# Designing a minibinder against an HTH HARE-type domain

The target is an HTH HARE-type domain-containing protein from Planctomycetota.

Target sequence: MAAKKTTRKTTTAKKEKLSQIQTAIRVLEKSKEPLNCQAMVEQMAKQRLWKSPGGKTPAATLYAAILRDIQKQGKHARFKKVDRGLFTLNR

Starting binder: SVYEKLKKNFGEMTPESPSSLHNYMIQNEDELEKNPEKLERAIAMLEIMSEVEYGEEVDEEALERKVLSNFGSLENFIKEMREIYKEYQ

Co-folded model of the target and the binder:
Amino acid sequence: MAAKKTTRKTTTAKKEKLSQIQTAIRVLEKSKEPLNCQAMVEQMAKQRLWKSPGGKTPAATLYAAILRDIQKQGKHARFKKVDRGLFTLNR
Amino acid sequence: SVYEKLKKNFGEMTPESPSSLHNYMIQNEDELEKNPEKLERAIAMLEIMSEVEYGEEVDEEALERKVLSNFGSLENFIKEMREIYKEYQ
């Protein structure tokens, strides 16, 4: 299996953090309104885009990841906060 | 290990500790935004608690570095965590 690079951007191996953030982006792309992290996680599950790997607090995990994106990326962040606990894509 | 000590402490406090911190952070977003150091520590604490609770592919070195760089020691992390938990109750 030597051709795993550059084939396609996939959300395969490391499903816990990378796939949750990428899936949240997908959920927000489909939503025309801001969502809190609990709503995003519910949409991920309903659309079968992501499953929590056994954790009991996937919304808390997602919240931390989104805040990190906003904190570290500044104007290049993929997310923005539009109200207390509510996020949309930064565009 | 740092991971095992954290896991033991979380199991004794509450099974919903990441959820409690999550709610605390939402309720206090305005104050945290005014205090970048406090916000940074709160985010780091939530990340640490989430990794300990899920427990599957924990990079123990990265976890220890995050604890030390943000809190100085495991003991300080636990003290701060318990103060938030007590305050939130």
């Amino acid at each position: 299996m030597a051709a795993k690079k550059t084939t396609r951007k996939t959300t395969t191996a490391k499903k816990e953090k990378l796939s949750q953030i990428q899936t949240a982006i997908r959920v927000l792309e489909k939503s025309k309104e801001p969502l809190n992290c609990q709503a995003m996680v519910e949409q991920m599950a309903k659309q079968r885009l992501w499953k929590s790997p056994g954790g009991k607090t996937p919304a808390a995990t997602l919240y931390a990841a989104i805040l990190r994106d906003i904190q570290k990326q500044g104007k290049h962040a993929r997310f923005k906060k539009v109200d207390r606990g509510l996020f949309t894509l930064n565009r | 290990s740092v991971y095992e000590k954290l896991k033991k402490n979380f199991g004794e406090m509450t099974p919903e500790s990441p959820s409690s911190l999550h709610n605390y952070m939402i309720q206090n977003e305005d104050e945290l935004e005014k205090n970048p150091e406090k916000l940074e520590r709160a985010i780091a604490m939530l990340e640490i608690m989430s990794e300990v609770e899920y427990g599957e592919e924990v990079d123990e070195e990265a976890l220890e570095r995050k604890v030390l760089s943000n809190f100085g020691s495991l003991e300080n992390f636990i003290k701060e965590m318990r103060e938030i938990y007590k305050e939130y109750q």

Every structure and effect described here comes from computational prediction, not measurement.

## Around target Arg68 and Lys81

What happens with E47D and E57N? Binder Glu47 lies against target Arg68 and forms a salt bridge with it, while loop residue Glu57 has no steady contact.

Result: Predicted affinity is about the same, and the starting design remains the running best. Asp47 loses Arg68, probably because it is too short, and the binder shifts, trading some contacts for others.

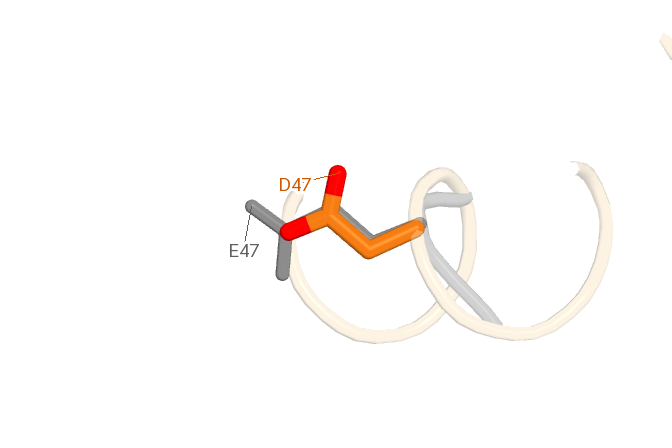
E47D, with no target residue near enough to draw; close-ups show old side chains gray, new ones orange and target residues blue. Dashes in these pictures mark polar contacts in a single prediction; only those that persist from model to model count as bonds in the text.

How do E29W and D30E fare? Binder Glu29 pairs with target Lys81, touches Arg84, and hydrogen-bonds to Tyr63 and the Gly85 backbone. Binder Asp30 pairs with Arg84.

Result: The complex is predicted to be about as stable, so neither change is kept. Trp29 rests on target Leu67 and Lys81, and Glu30 retains the Arg84 bridge. Nonpolar packing may offset the lost polar bonds.

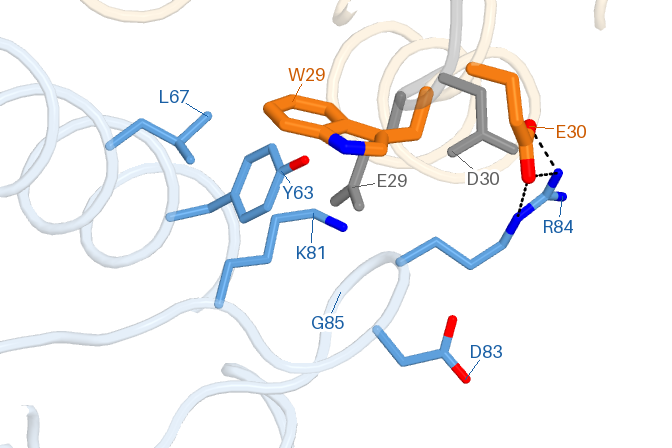
E29W and D30E beside target Tyr63, Leu67, Lys81 and Arg84.

What if E29D and E47D shorten the glutamates that pair with target Lys81 and Arg68?

Result: Predicted affinity is lower. Asp29 keeps its partners, but Asp47 loses Arg68 and the binder shifts. Since E47D is tolerated in the first candidate, the shorter reach at 29, or the combination, may be responsible.

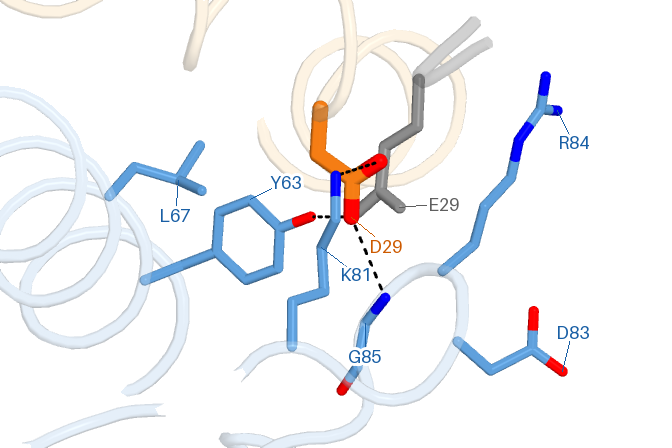
E29D among target Tyr63, Lys81, Arg84 and Gly85.

What do I43D and E57N do? Binder Ile43 sits against target Leu67 and Arg68, whereas Glu57 has no regular partner.

Result: Predicted affinity hardly moves, and the running best stands. In a shifted pose, Asp43 forms a salt bridge with Arg68, which may compensate for the lost hydrophobic contact.

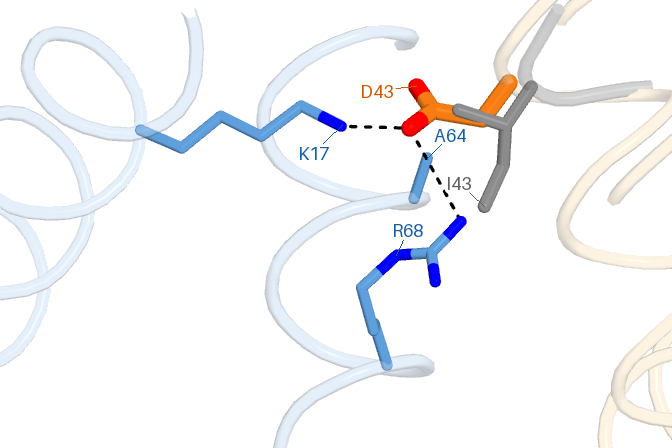
I43D near target Ala64 and Arg68.

## From target Gly55 to Ala64, and neighboring patches

How does a candidate with H22F and A44S compare? Binder His22 lies on target Ala59, Ala60 and Tyr63, and binder Ala44 grazes Arg68.

Result: Predicted stability is essentially unchanged, and neither change is retained. Phe22 covers the same residues, suggesting that one ring can replace the other. Ser44 hydrogen-bonds to Arg68 without a net gain for the pair.

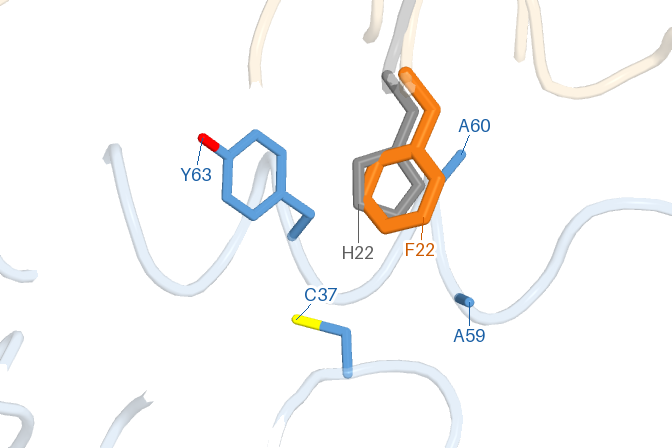
H22F facing target Ala59, Ala60 and Tyr63.

What follows from E29F and Y54K? Binder Glu29 makes the polar network around target Lys81, while binder Tyr54 touches target Gly55 and Thr57 and bonds to the latter's backbone.

Result: The pair is predicted to destabilize the complex greatly. The binder cannot be placed reliably, so its new contacts are unknown. Disturbing both patches at once may be too costly, but neither change can be blamed alone.

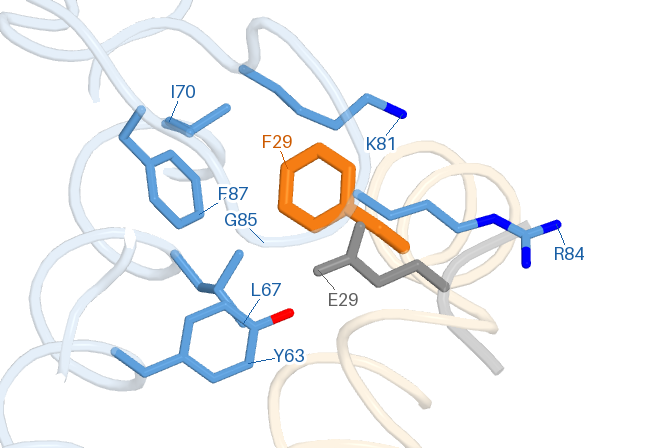
E29F with target Tyr63, Leu67, Lys81 and Phe87.

What about L46Q and E53D? Binder Leu46 rests on target Ala60 and Ala64, and binder Glu53 only brushes Lys56 and Thr57.

Result: Predicted affinity is much higher, and this candidate becomes the running best. Gln46 keeps both alanine contacts. Asp53 meets target Gly55 and hydrogen-bonds to the Lys56 backbone, while binder Tyr54 gains target Pro53. The shorter acid plausibly fits this target loop better, though the two changes cannot be separated.

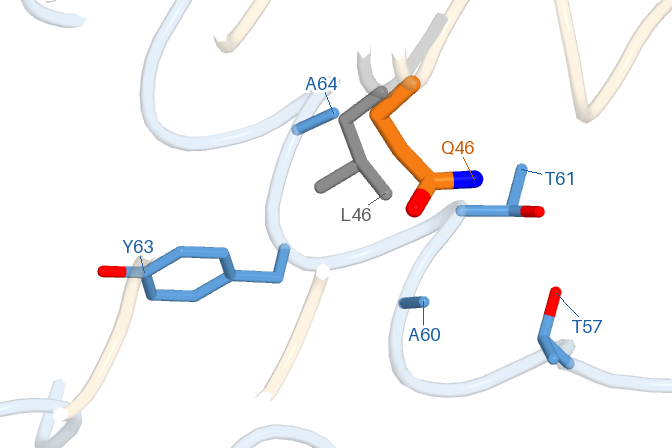
L46Q beside target Ala60, Thr61 and Ala64.

What comes of adding E29D and S50D? Binder Glu29 still bonds to target Tyr63, Lys81 and Gly85, and binder Ser50 touches and hydrogen-bonds to target Thr61.

Result: Predicted affinity is far lower, with no dependable binding arrangement. A charge in the small serine's place may be hard to bury, compounding the reduced reach at 29.

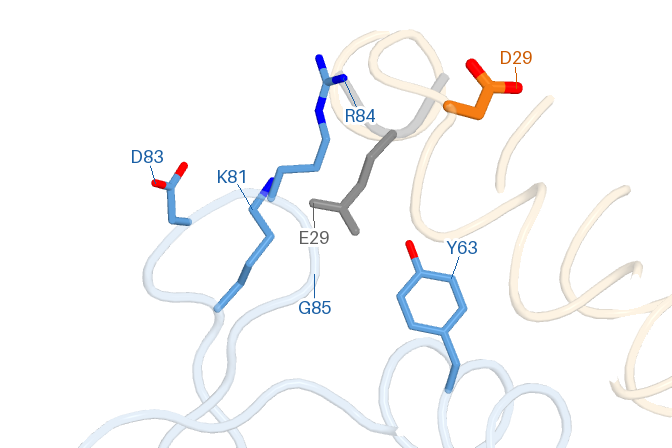
E29D overlaid on the earlier pose, near target Tyr63, Lys81 and Arg84.

How do S19T and A44E affect the complex? Binder Ser19 has no lasting target contact, and Ala44 only skims target Arg68.

Result: They are predicted to destabilize it. Thr19 gains no partner, and Glu44 forms no salt bridge despite the nearby positive charge. The contacts do not explain the decline.

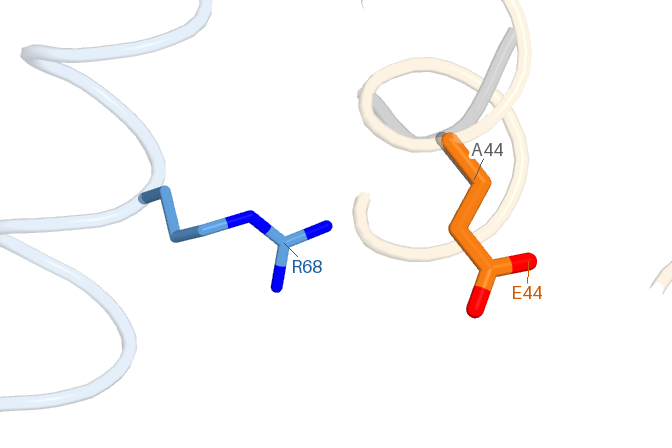
A44E next to target Arg68.

What happens when P18A accompanies H22F? In the running best, Pro18 grazes target Thr57, and His22 contacts target Ala60 and Tyr63.

Result: The changes are predicted to stabilize the complex, and both join the running best. Ala18 settles against Thr57, and Phe22 adds target Ala59. A nonpolar ring seems suited to this patch, but H22F brings no gain alongside A44S, so the benefit may depend on Ala18 or the changes already kept.

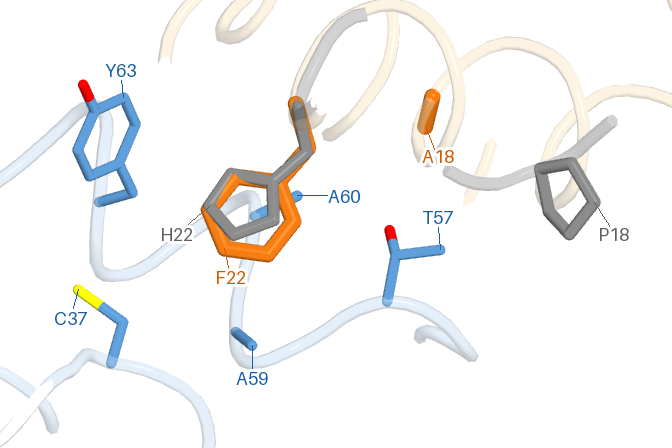
P18A and H22F against target Thr57, Ala59, Ala60 and Tyr63.

## The margins of the interface

What is the effect of E16Y and L74I, given that neither binder Glu16 nor Leu74 steadily touches the target?

Result: Predicted affinity is much lower. Neither new residue finds a partner, yet the binder shifts, losing contacts from Glu40, Ile43 and Gln46 while gaining others. The effect appears indirect.

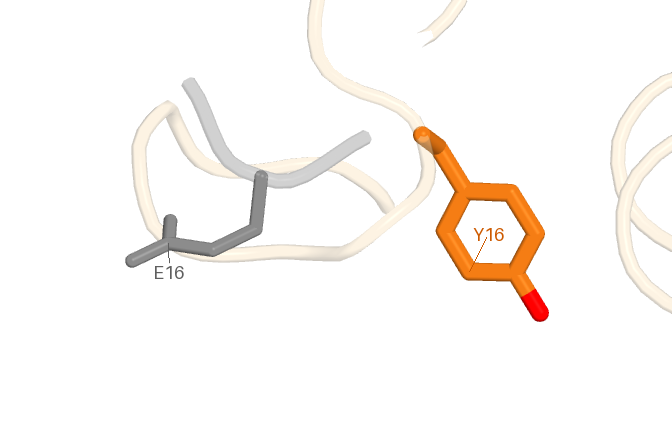
E16Y, with no target residue close enough to show.

And if E16Y comes with M13E? Binder Met13, like Glu16, lacks a consistent target contact.

Result: A large destabilization is predicted. Both positions remain off the interface, but binder Asp53 loses its hold on target Gly55 and Lys56, which may account for the drop.

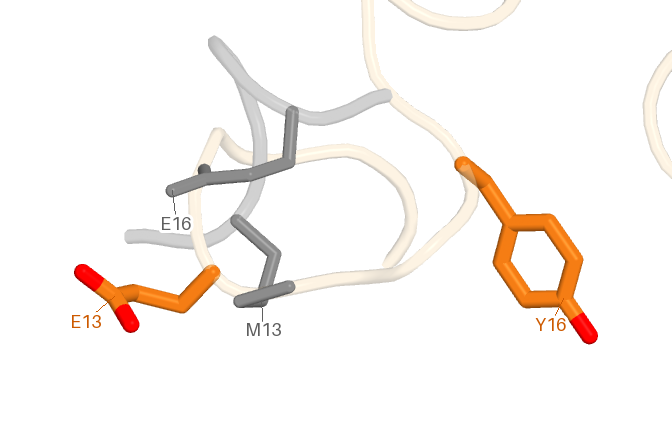
M13E and E16Y, with no target residue in drawing range.

How does M13E fare with N9G instead? Neither binder Met13 nor Asn9 regularly meets the target.

Result: Predicted affinity stays about level, no contacts change, and the running best is retained. M13E looks tolerable, which points toward E16Y as the trouble in the previous candidate.

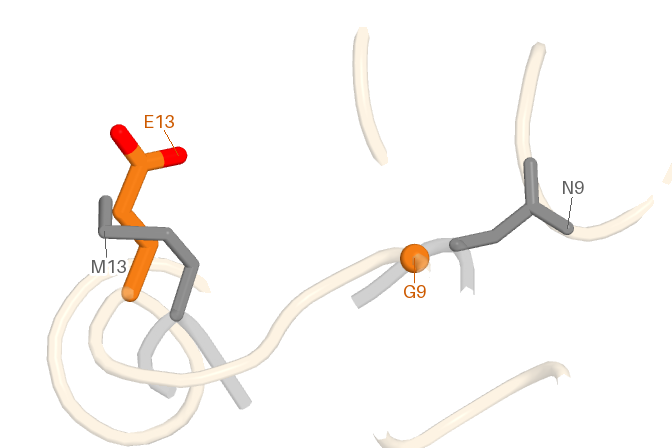
M13E and N9G, with no nearby target residue to show.

What do E16Y and L21S do together? Binder Glu16 and Leu21 both lack steady target partners.

Result: The complex is predicted to be strongly destabilized. The new residues make no steady contact, and the binder shifts, giving up contacts with target Ala64 and Gln71 while forming others. E16Y is the likely common cause, perhaps by disturbing the binder's second helix.

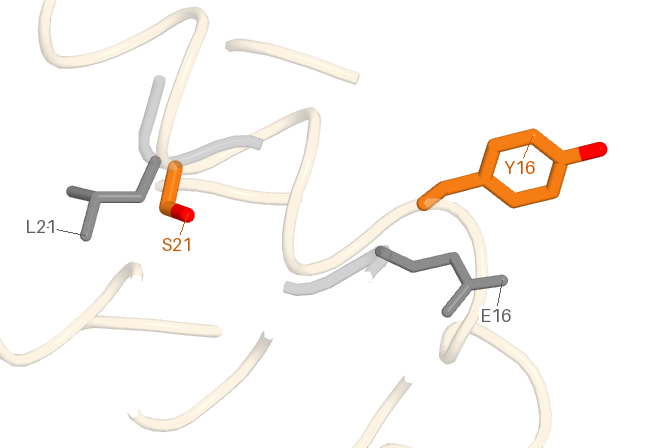
E16Y and L21S, too far from the target for its residues to appear.

## Around target Tyr63

What results from E29K and I43L? Binder Glu29 bonds to target Tyr63, Lys81 and Gly85, and binder Ile43 leans on Leu67 and Arg68.

Result: Predicted affinity is far lower, and no trustworthy pose emerges. Lys29 would put a positive charge beside target Lys81 and Arg84, so repulsion is a reasonable explanation, although Leu43 may contribute.

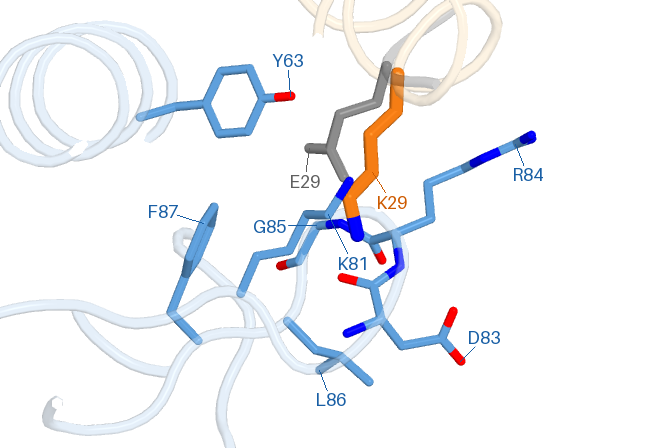
E29K near target Tyr63, Lys81 and Arg84.

How do F22L and E57K compare with the running best? Binder Phe22 covers target Ala59, Ala60 and Tyr63, while binder Glu57 has no steady partner.

Result: This pair is predicted to destabilize the complex severely. Leu22 touches the same residues, Lys57 finds no partner, and binder Ser50 loses its packing against target Thr61. Leucine may fill the patch less well than a ring, or the charge reversal may suit this basic target poorly.

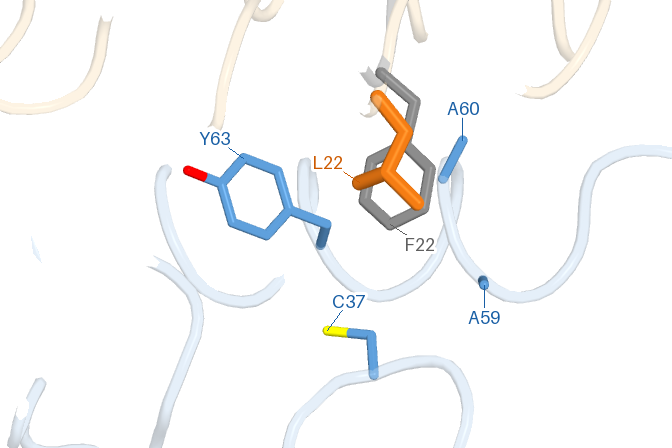
F22L facing target Ala59, Ala60 and Tyr63.

## The whole interface

The best design carries P18A, H22F, L46Q and E53D, and its predicted affinity is much higher than the starting binder's.

Final sequence: SVYEKLKKNFGEMTPESASSLFNYMIQNEDELEKNPEKLERAIAMQEIMSEVDYGEEVDEEALERKVLSNFGSLENFIKEMREIYKEYQ

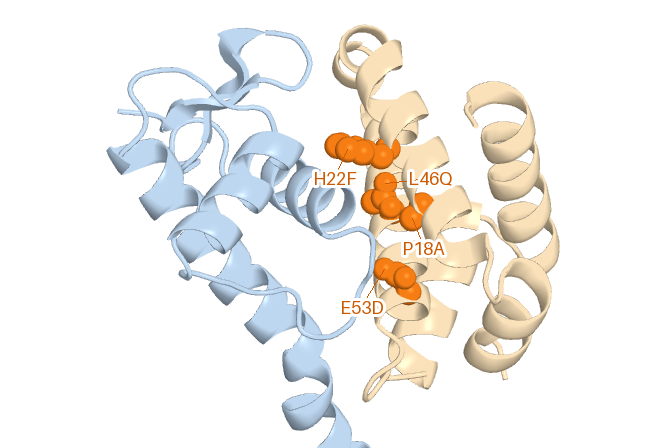
The final complex, with the target pale blue, the binder pale orange and changed side chains as orange spheres.

What does this target want from a binder? The predictions favor a largely nonpolar center flanked by acids. Binder Phe22, Met25 and Ile26 gather on target Tyr63, Gln46 lies across target Ala60 and Ala64, and Ile43 meets target Leu67. Binder Glu29, Asp30 and Glu33 pair with target Lys81, while Glu40 and Glu47 pair with target Arg68. Near the target's Gly55 to Thr61 stretch, they favor compact binder side chains: Ala18 for packing, and Ser50 and Asp53 for hydrogen bonds.

Aspartate at binder position 43 or 47 can be tolerated, as can tryptophan at 29. The predictions argue against tyrosine at 16 and, less certainly because changes come in pairs, against aspartate, phenylalanine or lysine at 29, aspartate at 50, leucine at 22, and lysine at 54 or 57.